# Mutations in a minibinder against a cupin domain protein

The target was an (S)-ureidoglycine aminohydrolase cupin domain-containing protein.

Target sequence: MSDRLIRFDKAAMEPETGAPDKAKVRSGRPTQKTWNFEDDGNGLFAGIWESSAGEWDVEYTEWEFFHILEGVSVLTEEGGEPVKLTAGDSFVIRPGFKGRWRVVEPTKKHYVVKV

Starting minibinder: QAFSSHFPKTFAASFARRIERLLEKAERDGDEEALKEAEELLAKFIQFFGANDEDFSPLLEDAIERVRRLRQQ

Structure prediction before any mutation:
């Protein structure tokens, strides 16, 4: 496969592990894994993300497209209704979104982020 | 604060590596285009990750100082 076509193959790389800022965690002990397959050096990222159960505050200064591969999450904007996220769902989050992400069942997604 | 840890320190490290390369080129060659690009990436870095991230504060302070020195030439 050429440098211009990139397969998202988790077996080909070690993920980076992390967690939300502890001050932003509302419940649980969510831990996250990220396999980042695209990086243009100027704020474009794409890959796979996973999180264990938990809930944390989010505030987006970036644009994100994501597609849910597995699990159950709920995304709630401040002042808005909860939105259930399950396998097959796709969304765009635009800069300025402020709310919370709750992982009910361990959730996996493809993402594209532009900072 | 940056977005709440959806994304790993790898994103911040990516910006830091690119900024370092551009600043080295600007310092070595007087490359005005490299300096402008470094400034743009530095602004994104600050906006996205904030100045309060302990892992990246020293790199951020160093980059800001280097930009200031290059702009004074």
């Amino acid at each position: 496969m050429s440098d211009r076509l990139i397969r998202f193959d988790k077996a080909a790389m070690e993920p980076e592990t992390g967690a939300p800022d502890k001050a932003k965690v509302r419940s649980g002990r969510p831990t996250q894994k990220t396999w980042n397959f695209e990086d243009d050096g100027n704020g474009l990222f794409a890959g796979i993300w996973e999180s264990s159960a938990g809930e944390w505050d989010v505030e987006y200064t970036e644009w994100e497209f994501f597609h849910i591969l597995e699990g159950v999450s709920v995304l709630t904007e401040e002042g808005g209704e909860p939105v259930k996220l399950t396998a097959g769902d796709s969304f765009v989050i635009r800069p300025g979104f402020k709310g919370r992400w709750r992982v009910v069942e361990p959730t996996k997604k493809h993402y594209v982020v532009k900072v | 604060q940056a977005f709440s840890s959806h994304f790993p320190k790898t994103f911040a490290a990516s910006f830091a590596r690119r900024i370092e390369r551009l600043l080295e080129k600007a310092e070595r060659d007087g490359d005005e285009e490299a300096l402008k690009e470094a400034e743009e990436l530095l602004a994104k870095f600050i906006q996205f990750f904030g100045a309060n991230d302990e892992d990246f504060s020293p790199l951020l302070e160093d980059a800001i100082e280097r930009v200031r020195r290059l702009r004074q030439q």

All structures and binding effects described here were predicted by computation, and none was measured.

1. Ser4Met changed a binder loop residue whose backbone hydrogen-bonded to target Trp56. Predicted stability was essentially unchanged, and the starting design remained the running best. The methionine found no lasting partner, which suggested that the original bond was dispensable.

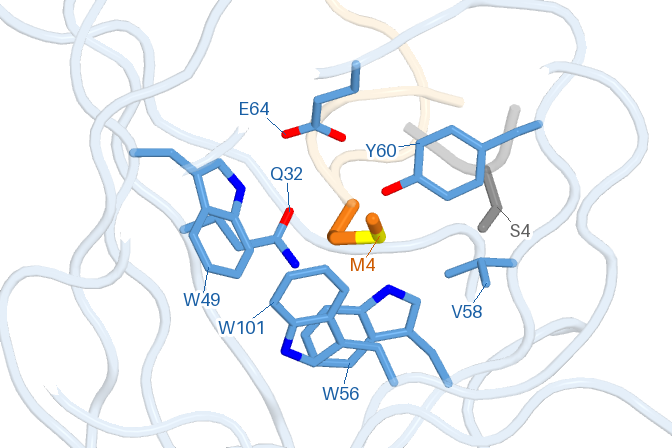
Ser4Met near target Trp49, Trp56 and Tyr60, with the old side chain gray, the new one orange and target residues blue, as in all close-ups. Here and below, any dashes link polar atoms that lie close in one sampled model; the discussion ignores those that don't recur across predictions.

2. Ser5Tyr/Pro8His/Phe11Leu replaced loop residues lying against target Pro20 (Ser5) and Glu16 and Thr34 (Pro8), plus a first-helix residue contacting target Asn36, Phe45 and Tyr111. The variant was expected to be a weaker binder and was dropped. It could not be placed reliably on the target, so the cause remained open.

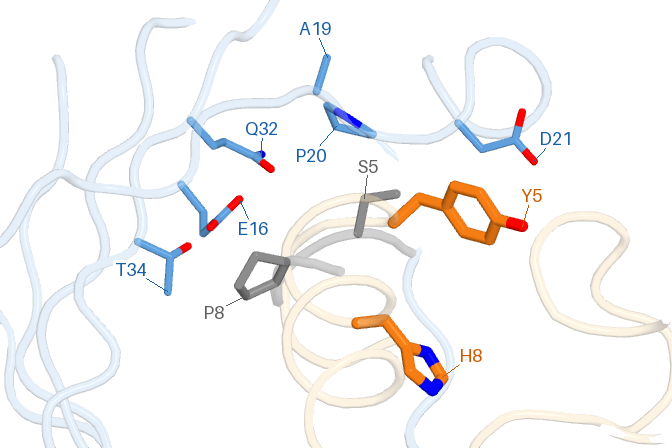
Ser5Tyr and Pro8His with target Glu16, Pro20 and Thr34.

3. In Phe3Asn/Ser4Lys/His6Phe, Phe3 had rested against target Glu62, Ser4 had bonded to Trp56, and His6 had touched Trp49 and hydrogen-bonded to Lys109. The predictions showed no real difference, and the running best stood. Asn3 and Lys4 only grazed the surface, while Phe6 met target Gly18 and Ala19. The loop apparently tolerated a change of partners.

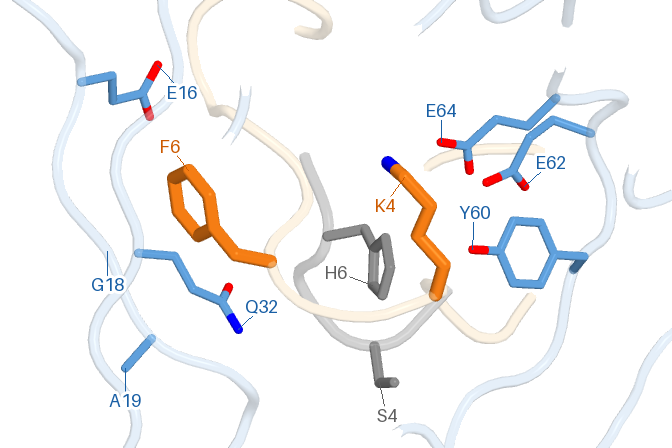
His6Phe and Ser4Lys with target Gly18, Ala19, Tyr60 and Glu62.

4. Ala2Arg/Phe3Met/Leu41Tyr altered Ala2, which brushed target Lys24 and Glu59, Phe3 on target Glu62, and second-helix Leu41 against target Asn42. Expected binding stayed level, and the mutations were not kept. Met3 contacted Glu59, and Tyr41 hydrogen-bonded to Asn42, but binder Lys44 lost its bond to the target's Val115 backbone, perhaps offsetting any gain.

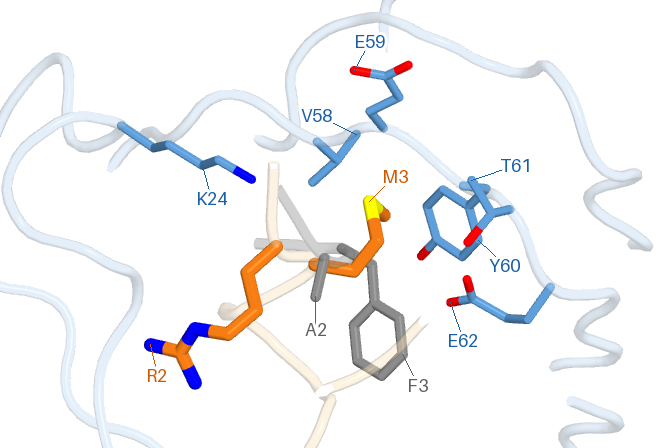
Phe3Met and Ala2Arg with target Lys24, Glu59 and Glu62.

5. Phe7Trp enlarged a loop residue that only skimmed target Glu62 and Val113. The complex was predicted to be about as stable as before, so the running best held. The indole reached target Trp49, Glu64, Tyr111 and Val113 and hydrogen-bonded to Glu62. These contacts did not explain the flat result.

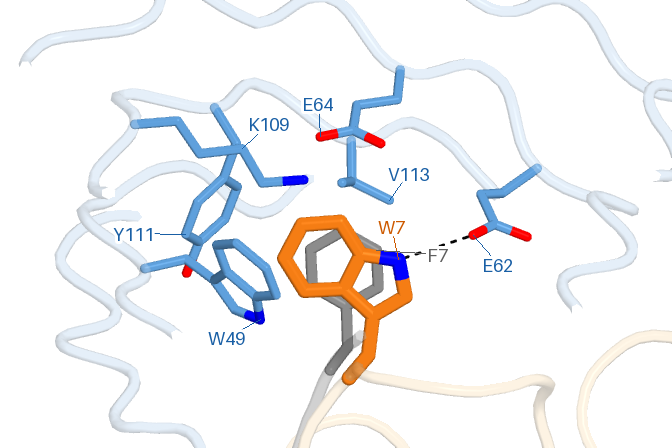
Phe7Trp with target Trp49, Glu62, Glu64, Tyr111 and Val113.

6. Phe3Gln/Ser5Thr/Phe11Pro changed the residues on target Glu62, Pro20 and the Asn36/Phe45/Tyr111 patch, respectively. The combination was predicted to destabilize the complex and was discarded. No dependable binding mode emerged. Proline lacks an amide hydrogen and covers little surface, making Pro11 a plausible culprit, though it was not tested alone.

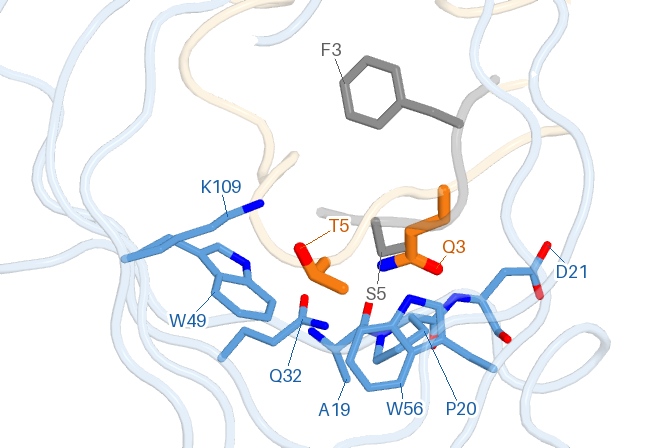
Ser5Thr and Phe3Gln, overlaid on the earlier pose, with target Pro20, Trp49 and Trp56.

7. Arg18Trp replaced a first-helix arginine in marginal contact with target Gly41. This mutation was predicted to stabilize the complex and became part of the running best. Trp18 lay against target Asn42, Gly43 and Val115, its flat ring probably suiting the exposed backbone around the glycine. The binder also shifted: its Arg21 bonded to the target's Gly41 backbone, Ser5 bonded to Trp56 and His6 met Tyr60, while Lys44 left the like-charged target Lys114. The benefit may have come partly from this repositioning.

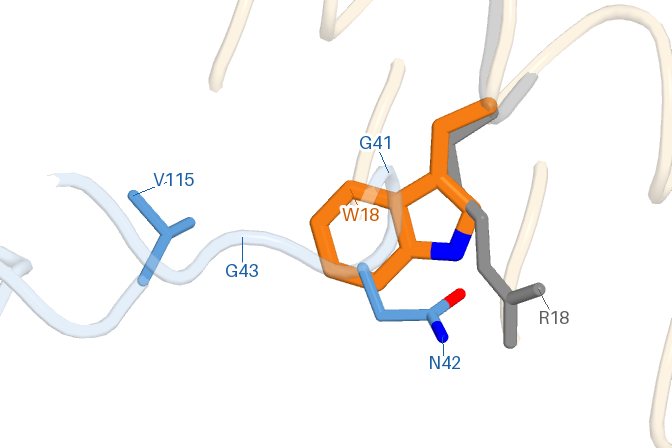
Arg18Trp with target Gly41, Asn42, Gly43 and Val115.

8. Before Ala2Lys/His6Gly/Gln47His, Ala2 grazed target Lys24, His6 hydrogen-bonded to and leaned on Tyr60, and second-helix Gln47 skimmed Glu59 and Thr61. Predicted affinity hardly moved, and the variant was set aside. His47 settled against Thr61, but the Tyr60 contacts disappeared and, as the pose shifted, binder Ser5 left Trp56. Gains and losses may have cancelled.

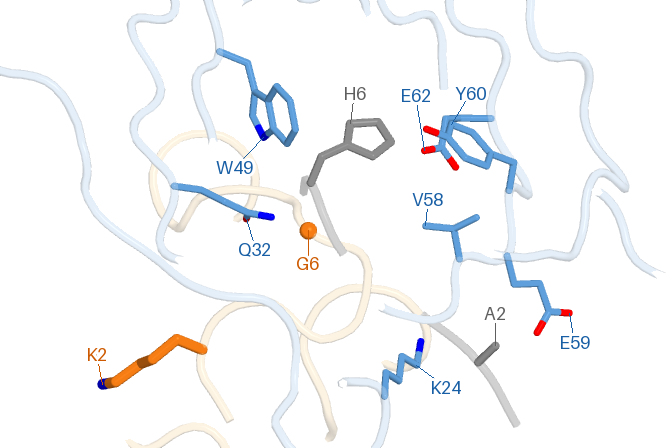
His6Gly and Ala2Lys with target Lys24, Gln32 and Tyr60.

9. Phe7Leu/Phe15Gln/Arg17Gln replaced Phe7, now against target Glu62, Val113 and Val115, together with first-helix Phe15, on target Phe45 and Val115, and Arg17, salt-bridged to target Asp39. The result was expected to be a much weaker binder and was abandoned. It had no trustworthy pose. Putting a polar amide on a hydrophobic patch and removing an ion pair could both have been costly.

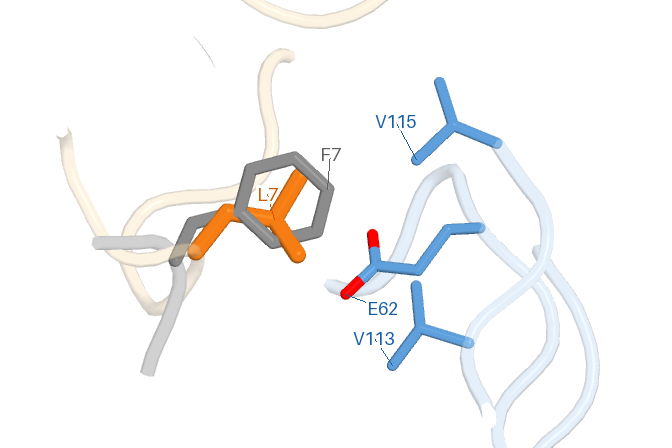
Phe7Leu with target Glu62, Val113 and Val115.

10. Phe7Leu/Arg21Phe paired the same loop mutation with replacement of the first-helix arginine that hydrogen-bonded to target Asn42 and the Gly41 backbone. The pair was predicted to destabilize the complex and was not retained. Leu7 kept only Glu62, Phe21 made no lasting contact, and the pose moved. A phenyl ring cannot donate arginine's hydrogen bonds, which probably mattered.

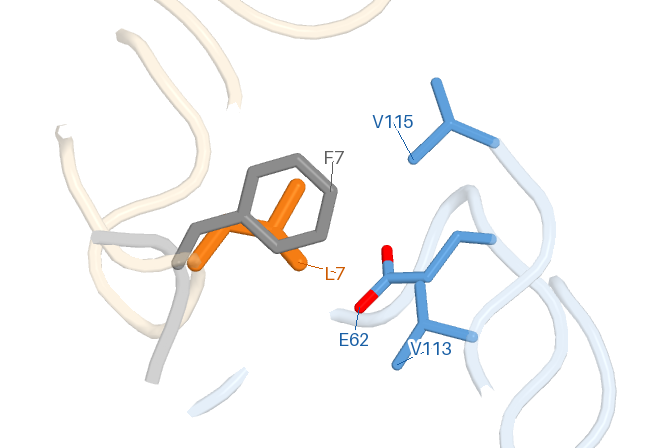
Phe7Leu beside target Glu62, Val113 and Val115.

11. Phe3Ile/Phe7Leu combined that leucine with a change at Phe3, then loosely near target Asp21, Lys24, Val58 and Glu59. Expected binding was comparable, leaving the running best in place. Neither new side chain held a steady contact, and binder Ser5 lost target Pro20 and Trp56. Since Leu7 was tolerated here, the accompanying mutations looked the likelier causes in steps 9 and 10.

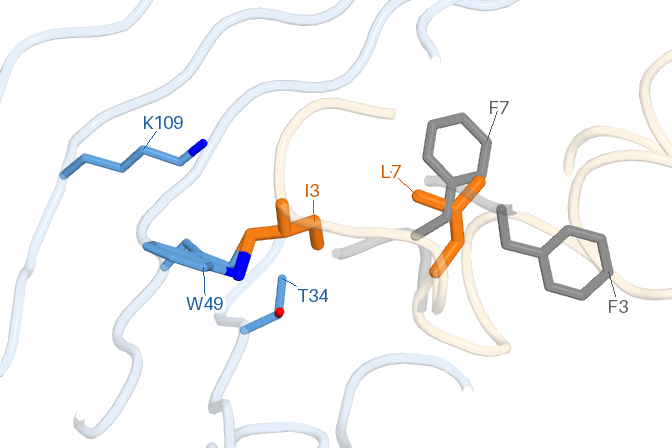
Phe3Ile and Phe7Leu with target Thr34, Trp49 and Lys109.

12. Thr10Ser/Phe11Met altered neighbors early in the first helix: Thr10 bonded to target Glu16 through backbone and side chain, and Phe11 covered target Asn36, Phe45 and Tyr111. A stronger binder was predicted, and it became the running best. Both new residues kept those partners, while binder Lys44 gained a bond to the target's Thr61 backbone and Phe48 left Thr61. Flexible methionine may have fitted the patch better while serine preserved the hydroxyl, but their contributions could not be separated.

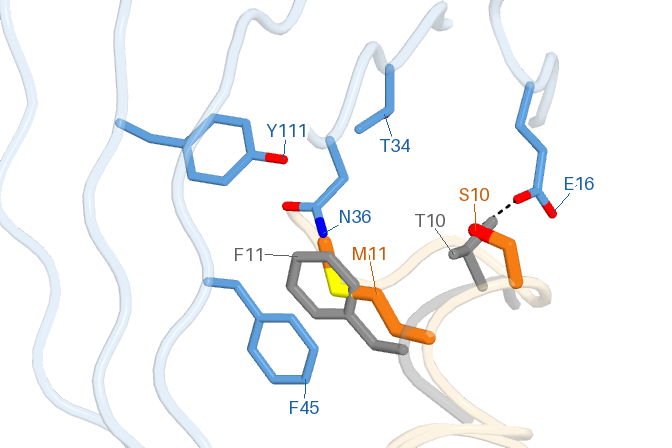
Phe11Met and Thr10Ser with target Glu16, Asn36, Phe45 and Tyr111.

13. His6Arg/Phe7Tyr changed a histidine by then without a steady partner and a phenylalanine against target Phe45, Glu62, Val113 and Val115. Predicted stability was little affected, and neither mutation was carried forward. Both new residues lacked persistent contacts, and binder Phe15 lost target Phe45. Position 7 again seemed to matter less than its contacts implied.

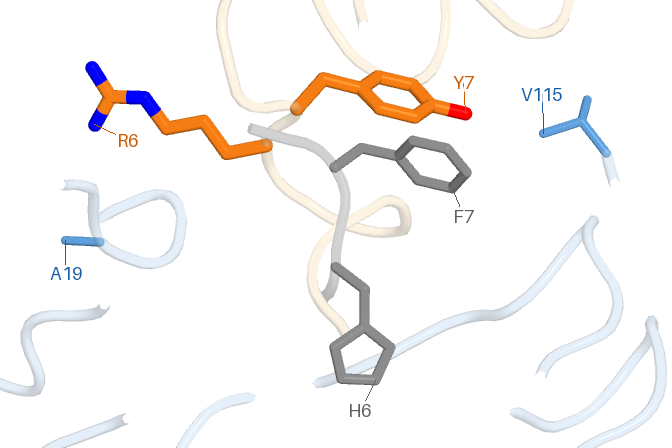
His6Arg and Phe7Tyr with target Ala19 and Val115.

14. Lys9Arg/Arg21Lys exchanged basic residues in the first helix, where the Lys9 backbone bonded to target Glu16 and Arg21 bonded to Gly41 and Asn42. The swap was expected to give a weaker binder and was rejected. Arg9 kept its bond, but Lys21 held only Gly41, and binder Met11 lost target Tyr111. Together with step 10, this suggested that the branched guanidinium at position 21 offered more than charge, although neither step isolated it.

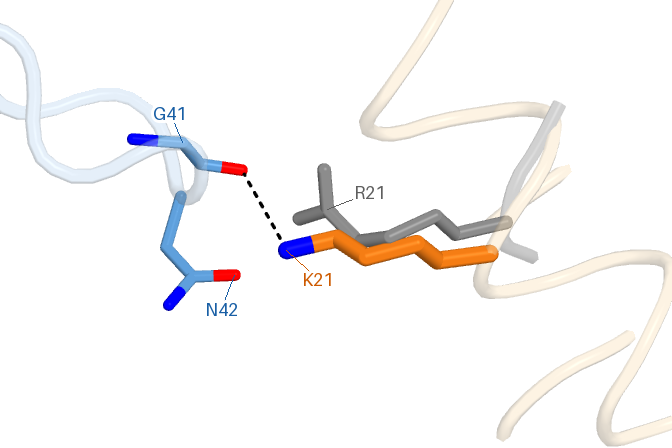
Arg21Lys with target Gly41 and Asn42.

15. Phe15Leu trimmed the first-helix side chain resting on target Phe45 and Val115. It was predicted to stabilize the complex and joined the running best. Leucine kept both partners, while binder Trp18 lost Val115, and Lys44 and Gln47 lost bonds to target Thr61. The contacts did not account for the gain, though a smaller, helix-favoring hydrophobe may have fitted more easily.

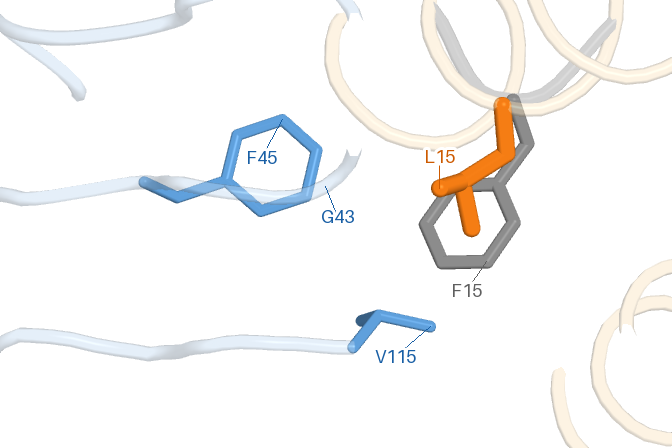
Phe15Leu with target Gly43, Phe45 and Val115.

16. In Ser5Asn/Phe7Met/Gln47His, Ser5 had contacted target Gln32 and hydrogen-bonded to Trp49, Phe7 had only brushed Glu62, and Gln47 had skimmed Glu59 and Thr61. This variant was expected to be a stronger binder and became the running best. Asn5 lay against target Pro20 and Trp56, His47 rested on Glu59 and Thr61, and Met7 had no steady partner. Binder Gln1 gained backbone bonds to target Tyr60 and Glu64 and contact with Tyr111. A reseated N-terminus may have helped, but no single mutation could be credited.

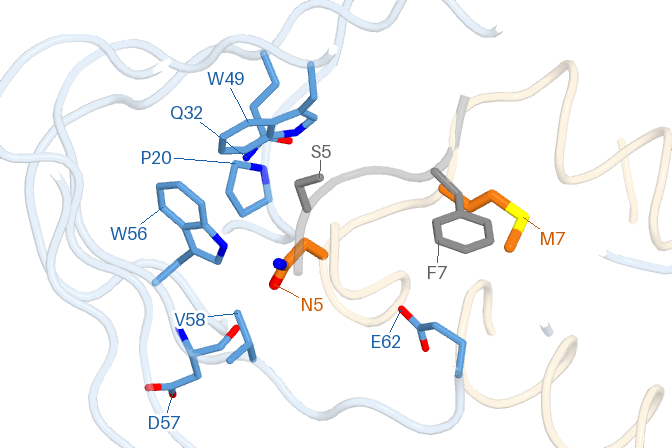
Ser5Asn and Phe7Met with target Pro20, Gln32, Trp49, Trp56 and Glu62.

The best design overall came from step 16 and carried Ser5Asn/Phe7Met/Thr10Ser/Phe11Met/Phe15Leu/Arg18Trp/Gln47His. It was expected to be a much stronger binder than the start, and its interface was modelled with confidence.

Final sequence: QAFSNHMPKSMAASLARWIERLLEKAERDGDEEALKEAEELLAKFIHFFGANDEDFSPLLEDAIERVRRLRQQ

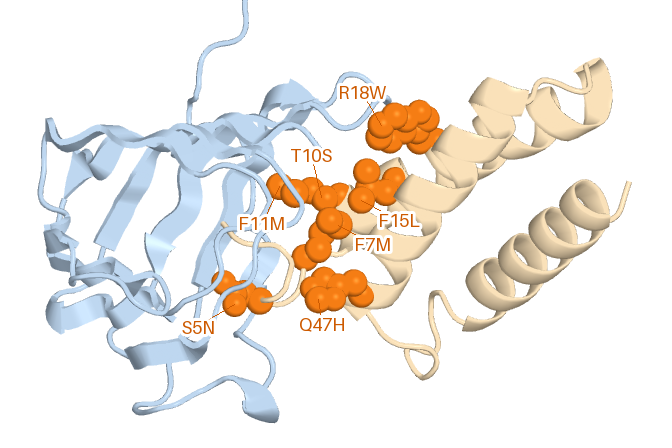
The final complex, with the target pale blue, the binder pale orange and side chains differing from the start as orange spheres.

The predictions favored a binder anchored by its first helix. Methionine at 11 and leucine at 15 suited the hydrophobic surface around target Phe45, Tyr111 and Val115, and tryptophan at 18 covered target Asn42 and Gly43. Polar contacts flanked them: the backbone at 9 and 10 and a hydroxyl at 10 engaged target Glu16, Ser14 engaged Asp39, and Arg21 bridged Gly41 and Asn42. The N-terminal loop tolerated varied side chains and finished with backbone bonds to target Tyr60, Glu62 and Glu64, while His47 lay against target Glu59 and Thr61.

The predictions gave no reward for extra bulk at position 7. They disfavored variants that replaced Arg21, put leucine or proline at 11, changed Pro8, or put glutamine at 15 and 17, although each of these was tested only alongside other mutations.